# Substitutions at an antibody interface with a DUF3617 family protein

A single tyrosine stood out on the target surface studied here, the only aromatic residue that the starting antibody contacted. Around it lay small residues, a flexible loop and several acidic side chains. The target was a DUF3617 family protein from Hyphomicrobiales, and the binder was an antibody Fv. Every structure and outcome below was computed, a prediction model's view of the interface and not a laboratory result.

Target sequence: MMRRPLALLVLMAAPTLAQAAGGPLDGNYGNKEGCIYARTGDSSGADDFFLLTKEALTTSVAACEIKKIGKTHGDTTDVTFSCQAEGEDSGGDIAGKVIRTGKDAVKVTMGDGSSYGPYKRCK

Starting design: VH: QVQLQQPGAELVQPGTSVRLSCKASGYSFTLFELHWVKQRPGQGLEWIGEIVPVIDKTNYNEKFKTKATLTVDKSSSTAYMQLSSLTSEDSAVYYCTRGGRGKRGFAYWGQGTLVTVSA VL: DIQMTQSPASLSASVGETVTITCRASGNINNRLAWYQQKQGKSPQLLVYNANNLADGVPSRFSGSESGTQYSLKINSLQPEDFGSYYCQHYYTFPYTFGSGTKLELK

Computed backbone of the complex, before any changes:
């Protein structure tokens, strides 16, 4: 008797693992300057800056590491961020939600009341 | 507290390569660019390039594009610069420094590694 | 590439004097200019960013200013710890470049 993988979909082994890979963090999302930074590494120091990757959320005034990608409920994925303002030595964890607002767009809300977006997928 | 830890010195032979390390602590390593800067004894500062861990990009000063290779190990929060084909012109102090995403210059510096290429 | 022309190369002054160091950018750098202090045997330390913003912990006797592509660092009422080397640097477009430095020495 052959042991079949737990997640069916290969999408599919423990089903949860395969499914998590298709969430809203399947690409980079940002405004014009954020997407230029994602392509080139050059932020130009712009004041109107947003970039969301699978590893981080970055704005003109703060940077947040993604510590945990939690459950997805419809179009909303729970995410734990660890944020630090520019010039700070450390920051703490904050709960947030990444919300798909269209095929190629997301917005982000944070437990501190911050809200970002909607932003489109970079190129 | 943000810290960038570098070894104090490297003594190397001409024609060889050396890999310099920069161990970061006190901040989320992937969130900020790391830059490398060269200073020859009694001379000014030269920007070598940057590495941006969150997006896996590097940008080099053209002067150093064939001399220096920048890498990171995200799991150990460590940046590396390899210098190849060493000559006496490569004898210098090499700093790593944390960028501010184009907004604030370089607020945090390693102590520098003195590379001496023996004659 | 944008070049930073820094002057003077060296400057002698006494404690209590006021000095000014200048850098001229060869093109527009959109005030993306920093000033650094470097004491002998030490790493550079950020004094001023974006031309006129003091970095955290820097004494208020330091100030930066700009006019067009010319940038200045002013040090009021010099203290003994202010002697050392000073560099300007732009961070607008790659490559980033530094001025050649100013060595500030006790008269």
């Amino acid at each position: 008797m052959m042991r079949r993988p737990l997640a069916l979909l290969v999408l599919m082994a423990a089903p949860t693992l395969a499914q998590a890979a298709g969430g809203p963090l399947d690409g980079n999302y940002g405004n014009k300057e954020g997407c230029i930074y994602a392509r080139t590494g050059d932020s130009s120091g712009a004041d109107d800056f947003f970039l969301l990757t699978k590893e981080a959320l970055t704005t003109s005034v703060a940077a947040c590491e993604i510590k945990k990608i939690g459950k997805t409920h419809g179009d909303t994925t729970d995410v734990t961020f660890s944020c630090q303002a520019e010039g700070e030595d450390s920051g703490g964890d904050i709960a947030g939600k990444v919300i798909r607002t269209g095929k190629d767009a997301v917005k982000v809300t944070m437990g501190d009341g911050s809200s970002y977006g909607p932003y489109k997928r970079c190129k | 507290q943000v810290q960038l830890q570098q070894p104090g010195a490297e003594l190397v032979q001409p024609g060889t390569s050396v890999r310099l390390s920069c161990k970061a602590s006190g901040y989320s390593f992937t969130l900020f660019e790391l830059h490398w800067v060269k200073q020859r004894p009694g001379q000014g500062l030269e920007w070598i390039g940057e590495i941006v861990p969150v997006i896996d990009k590097t940008n080099y000063n053209e002067k150093f594009k064939t001399k220096a290779t920048l890498t990171v190990d995200k799991s150990s929060s460590t940046a590396y610069m390899q210098l190849s084909s060493l000559t006496s012109e490569d004898s210098a102090v090499y700093y790593c420094t944390r960028g501010g995403r184009g907004k604030r210059g370089f607020a945090y510096w390693g102590q520098g590694t003195l590379v001496t290429v023996s004659a | 590439d944008i070049q930073m022309t820094q002057s003077p190369a060296s400057l002698s002054a006494s404690v209590g004097e006021t000095v000014t160091i200048t850098c001229r950018a060869s093109g527009n750098i959109n005030n993306r200019l920093a000033w650094y202090q470097q004491k002998q045997g030490k790493s550079p330390q950020l004094l001023v960013y974006n031309a006129n913003n003091l970095a955290d912990g820097v004494p208020s006797r330091f100030s930066g200013s700009e006019s067009g592509t010319q940038y200045s660092l002013k040090i009021n009422s010099l203290q003994p710890e202010d002697f050392g080397s000073y560099y300007c640097q732009h961070y607008y477009t790659f490559p980033y470049t530094f001025g050649s430095g100013t060595k500030l020495e006790l008269k």

Binder residues carry the prefix H: (heavy chain) or L: (light chain), and target residues carry none. Numbering is sequential along each chain.

The tyrosine was Y37. In the starting model, H:E33 hydrogen-bonded to it and H:V52 packed against it, while H:I55 covered the neighbouring A38. H:S28 and H:L31 met the strand around E65, and H:K74 paired with E55. The third heavy-chain loop reached the segment from S43 to S60 through H:R101 and H:K103, the latter paired with D47. The light chain contributed less, mainly through L:R32 at G45 and L:F94 at D42. Each mutant below was compared with the reference, meaning the best design so far.

## H:T30I

H:T30, in the first heavy-chain loop, made only marginal contact with E55 and E65. Upon the T30I substitution, the complex with the target was predicted to form more readily, and the mutant became the reference. H:I30 packed against both glutamates. The larger, greasier side chain probably gained by covering the carbon portions of these residues.

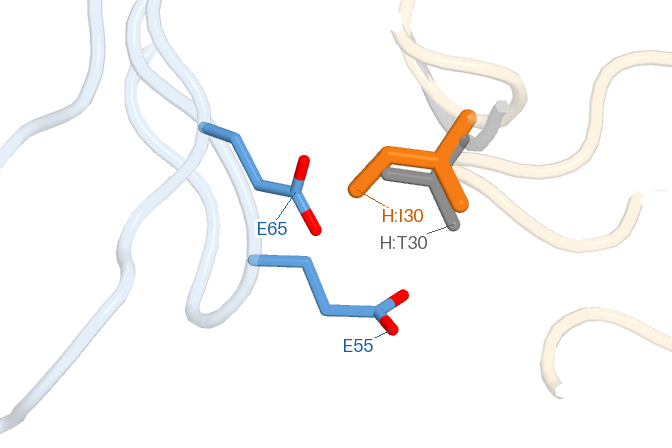
Close-up of H:T30I with target residues E55 and E65; the old side chain is gray, the new one orange and the target's residues blue. In every panel, a dashed line is a polar contact in that particular model; a bond that most other predictions lack is treated as absent in the text.

## H:F32Y

H:F32, in the same loop, lightly touched Q84. Carrying F32Y, the binder was predicted to attach to the target with equal firmness, and the reference was kept. H:Y32 made a similarly light contact, now with E86. The added hydroxyl group found no firm partner, which may be why little changed.

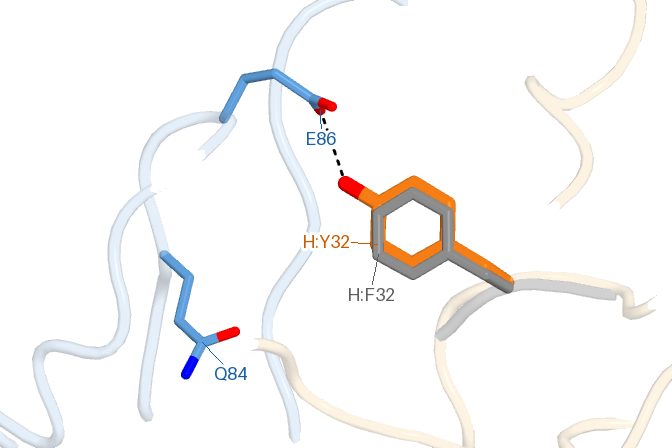
Close-up of H:F32Y with target residues Q84 and E86.

## H:S28E

H:S28 hydrogen-bonded to E65. When S28E was introduced, what the model showed was looser predicted binding, and the reference stood. H:E28 formed a salt bridge with K67 but also sat close to E65, a like charge. Repulsion between the two glutamates probably outweighed the new pairing.

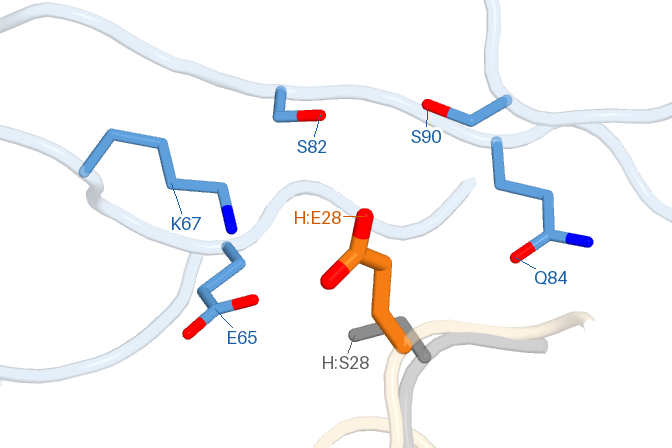
Close-up of H:S28E with target residues E65, K67, S82, Q84 and S90.

## H:R101Y

H:R101, in the third heavy-chain loop, hydrogen-bonded to S43 through its backbone and packed on T58. The R101Y substitution probably made no difference to binding, according to the prediction, and the reference was retained. H:Y101 packed on S43, G45, F49 and S60 and hydrogen-bonded to the backbone of A46, while H:K103 exchanged its salt bridge with D47 for one with D42. The broad aromatic contact may have made up for the lost arginine contacts.

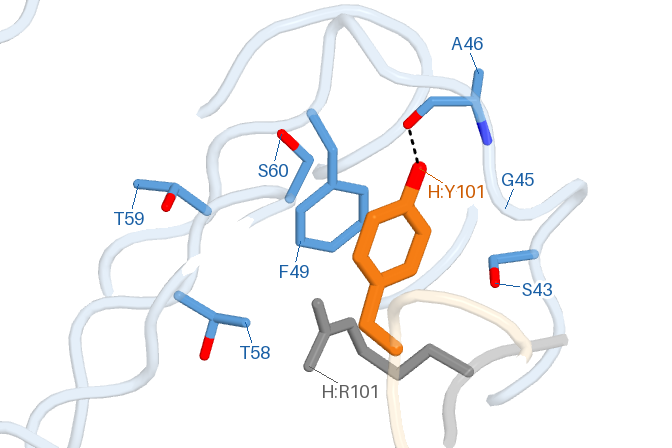
Close-up of H:R101Y with target residues S43, G45, A46, F49, T58, T59 and S60.

## H:K103I + L:F94Q

Two substitutions were made together. H:K103 packed on G45, hydrogen-bonded to the backbone of A46 and paired with D47; L:F94, in the third light-chain loop, packed on D42. Within the binder, the K103I + F94Q change was predicted to decrease affinity for the target, so the reference did not move. H:I103 still packed on G45 and S60 but could form no salt bridge, and L:Q94 made only slight contact with G41 and D42. Loss of the lysine's charge is a plausible cause, though the two effects could not be separated.

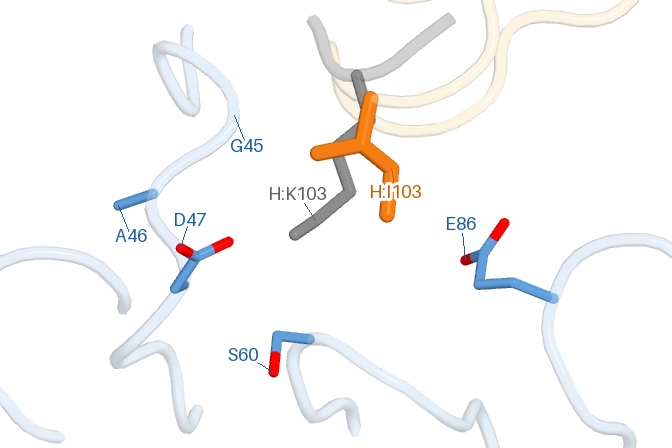
Close-up of H:K103I with target residues G45, A46, D47, S60 and E86.

## H:I55L + H:G99L

This mutant also carried two substitutions. H:I55, in the second heavy-chain loop, packed on A38, whereas H:G99, in the third, had no steady target contact. I55L + G99L likely favored complex formation, by the model's estimate, and the double mutant became the reference. H:L55 packed on Y37 as well as A38; H:L99 still had no steady contact. Elsewhere, H:G26 gained a backbone-to-backbone hydrogen bond with G87, while H:K103 lost its salt bridge with D47. The wider hydrophobic contact at H:L55 may have helped, but the pair did not show which substitution mattered.

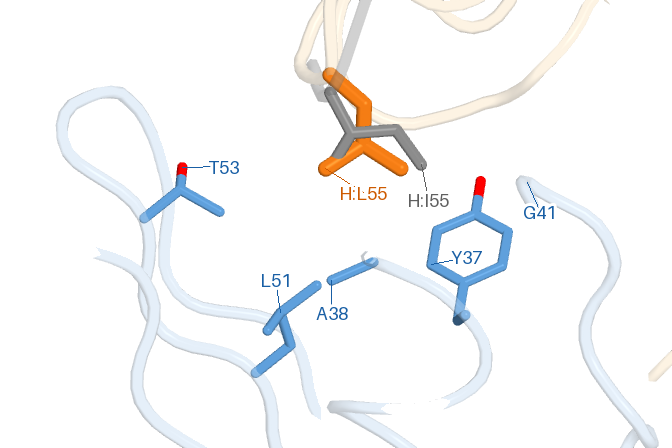
Close-up of H:I55L with target residues Y37, A38, G41, L51 and T53.

## H:V54D + H:K57L

Both positions lie in the second heavy-chain loop. H:V54 grazed T53, E55 and A56; H:K57 hydrogen-bonded to the backbone of R39 and packed on R39 and T40. Upon V54D + K57L, the complex was predicted to form less readily, and the reference was unchanged. H:D54 gained a hydrogen bond to T53 but lay near the like-charged E55, while H:L57 kept only faint contacts around R39. Either the repulsion or the lost lysine hydrogen bond could account for the decline.

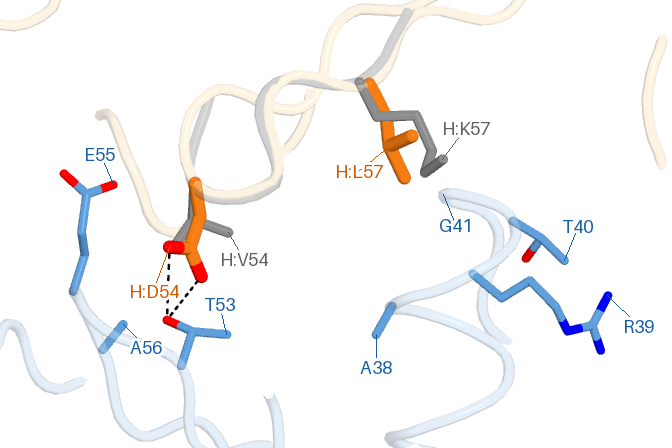
Close-up of H:K57L and H:V54D with target residues A38, R39, T40, G41, T53, E55 and A56.

## H:K57R + H:K103A

H:K57 held the backbone of R39, as before. H:K103 now paired with D42, hydrogen-bonded to the backbone of S43 and packed on S43 and S44. Carrying K57R + K103A, the binder was predicted to attach to the target far less firmly, and the reference remained in place. H:R57 kept its hydrogen bond to R39, but H:A103 retained only packing on S43. The loss of charge and reach at position 103 is the likelier reason, although the substitutions were not tested apart.

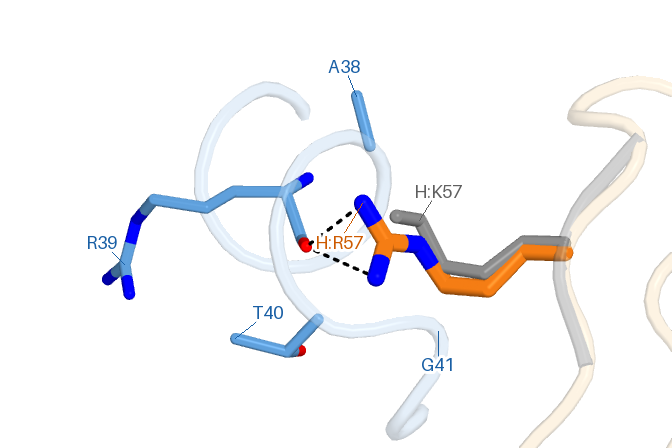
Close-up of H:K57R with target residues A38, R39, T40 and G41.

## H:G102V

H:G102, between two basic residues of the third heavy-chain loop, made slight contact with G45. When G102V was introduced, what the model showed was again looser predicted binding, and the mutant was not carried forward. Yet H:V102 packed on G45 and S60, and H:R101 gained packing on V61 and E86. The backbone hydrogen bond between H:G26 and G87 was lost, as was some packing by H:K57 and H:K103. These mixed changes did not clearly explain the result.

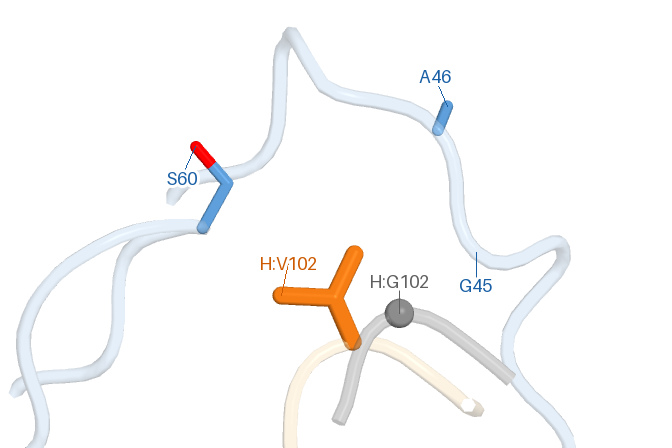
Close-up of H:G102V with target residues G45, A46 and S60.

## H:L55I

This substitution restored the original residue at position 55 while H:L99 stayed. H:L55 packed on Y37 and A38. L55I probably made no difference to binding, in the model's view, and the reference was kept. H:I55 packed on A38 alone, and H:K57 lost its contacts with R39, while H:R101 gained contacts at S60 and V61. Leucine and isoleucine are similar in size and polarity, which fits the result. The earlier gain therefore could not be credited to leucine at 55 alone.

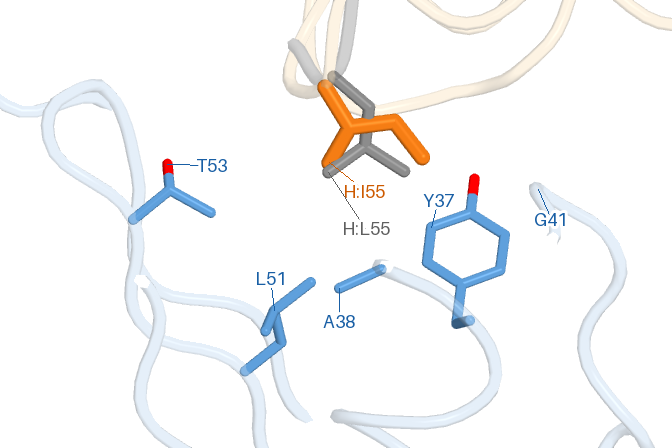
Close-up of H:L55I with target residues Y37, A38, G41, L51 and T53.

## H:G26I + H:I30V

H:G26 shared its backbone hydrogen bond with G87, and H:I30 packed on E55 and E65. Within the binder, the G26I + I30V change was predicted to decrease affinity for the target, leaving the reference as it was. H:I26 lost that hydrogen bond and only brushed D89; H:V30 kept its packing on E65 but not on E55. A greasy side chain beside an aspartate offers its charge nothing, a possible reason, but the share of each substitution stayed unknown.

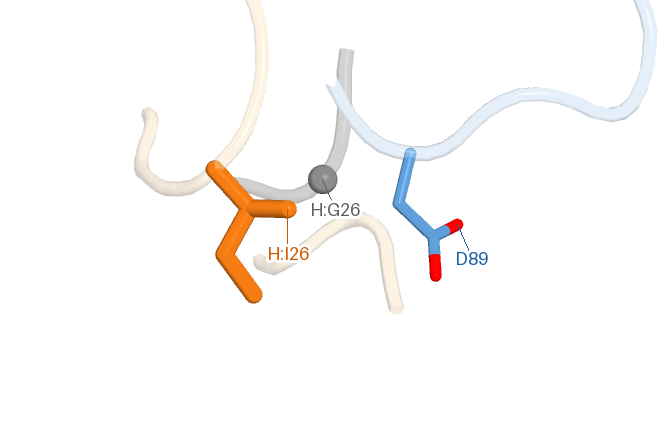
Close-up of H:G26I with target residue D89.

## L:Y92F

L:Y92, in the third light-chain loop, made slight contact with D42. Y92F likely left complex formation unaffected, as modelled, and the reference stood. L:F92 touched D42 just as lightly. The tyrosine's hydroxyl group had apparently contributed little.

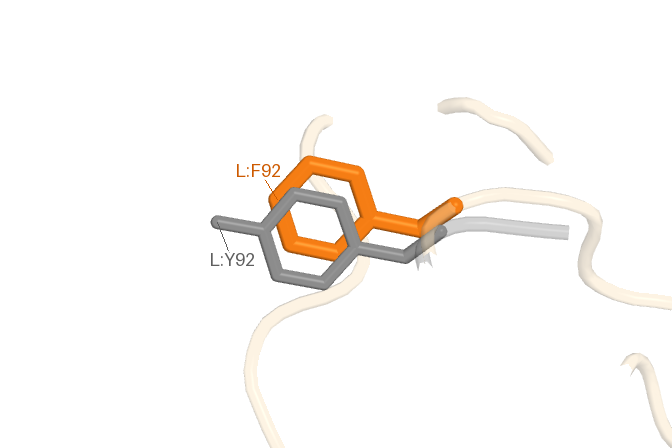
Close-up of L:Y92F, where no target residue is close enough to be drawn.

## H:L55D

H:L55 still packed on Y37 and A38. Upon L55D, the complex was predicted to form far less readily, and the reference was retained. The model could not place this mutant reliably, so no new contacts could be read. A charged, shorter side chain probably suited this hydrophobic contact poorly.

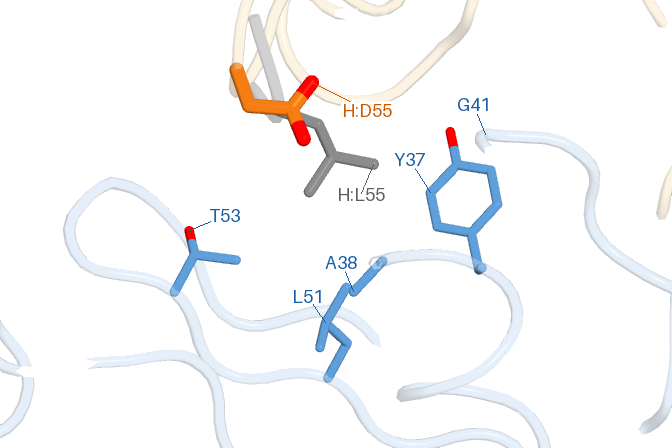
Close-up of H:L55D, laid onto the earlier design's pose, with target residues Y37, A38, G41, L51 and T53.

## H:G26K

H:G26 touched the target only through its backbone hydrogen bond with G87. Carrying G26K, the binder was predicted to attach to the target more firmly, and this mutant became the reference. H:K26 kept the backbone hydrogen bond, packed on G87 and D89 and formed a salt bridge with D89. The opposite charges offer a simple explanation.

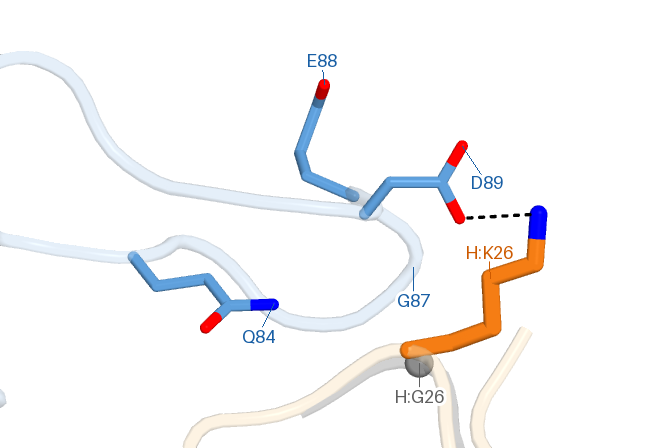
Close-up of H:G26K with target residues Q84, G87, E88 and D89.

## H:K103H

H:K103 paired with D42, hydrogen-bonded to the backbone of S43 and packed on S43 and S44. When K103H was introduced, what the model showed was looser predicted binding, and the reference was not replaced. H:H103 hydrogen-bonded to S43 and packed on S43 and G45, but the salt bridge with D42 was gone. Histidine, shorter and usually uncharged near neutral pH, probably replaced lysine poorly.

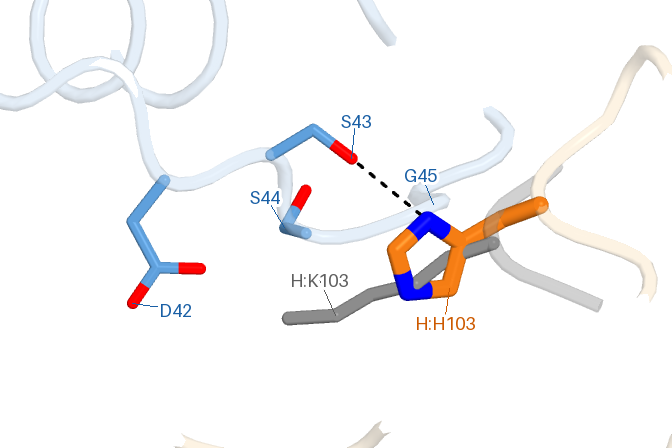
Close-up of H:K103H with target residues D42, S43, S44 and G45.

## The best design

The best design overall was the G26K mutant, which combined H:G26K, H:T30I, H:I55L and H:G99L. Its binding was predicted to be far stronger than that of the starting design.

Final design: VH: QVQLQQPGAELVQPGTSVRLSCKASKYSFILFELHWVKQRPGQGLEWIGEIVPVLDKTNYNEKFKTKATLTVDKSSSTAYMQLSSLTSEDSAVYYCTRLGRGKRGFAYWGQGTLVTVSA VL: DIQMTQSPASLSASVGETVTITCRASGNINNRLAWYQQKQGKSPQLLVYNANNLADGVPSRFSGSESGTQYSLKINSLQPEDFGSYYCQHYYTFPYTFGSGTKLELK

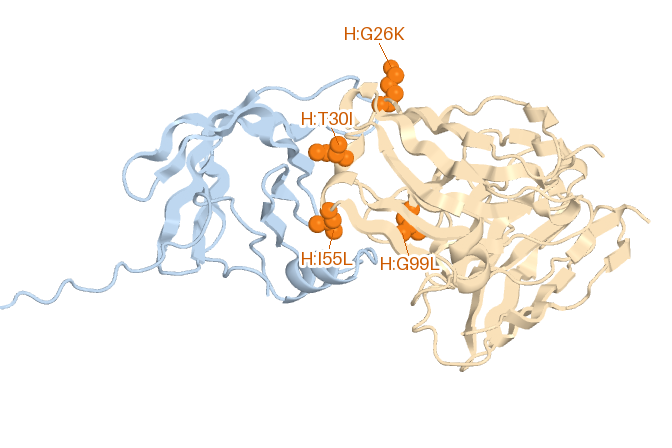
The whole final complex, with the target pale blue, the binder pale orange and the side chains that differ from the start shown as orange spheres.

## What this target wants from a binder

The predictions favored a binder that matched charge at the acidic edges and kept a hydrophobic contact at the centre. At H:103 they favored lysine, which paired with D47 or D42: isoleucine, alanine and histidine all did worse, though only histidine was tested alone. At H:26, lysine answered D89. At H:55, beside Y37 and A38, leucine and isoleucine served equally well, and aspartate was strongly disfavored.

At H:30, isoleucine was preferred to threonine over E55 and E65. Added acids near these glutamates were best avoided: H:S28E weakened predicted binding alone, and H:V54D did so alongside H:K57L. Keeping H:K57 seemed prudent for its hold on the backbone of R39, but its replacements were never isolated. H:G102 was better left as glycine, for reasons the contacts did not settle.

Other positions were tolerant. H:F32Y, H:R101Y and L:Y92F changed little, so they offered freedom rather than gain. The value of H:G99L remained open, since it arrived with H:I55L and touched nothing steadily on the target.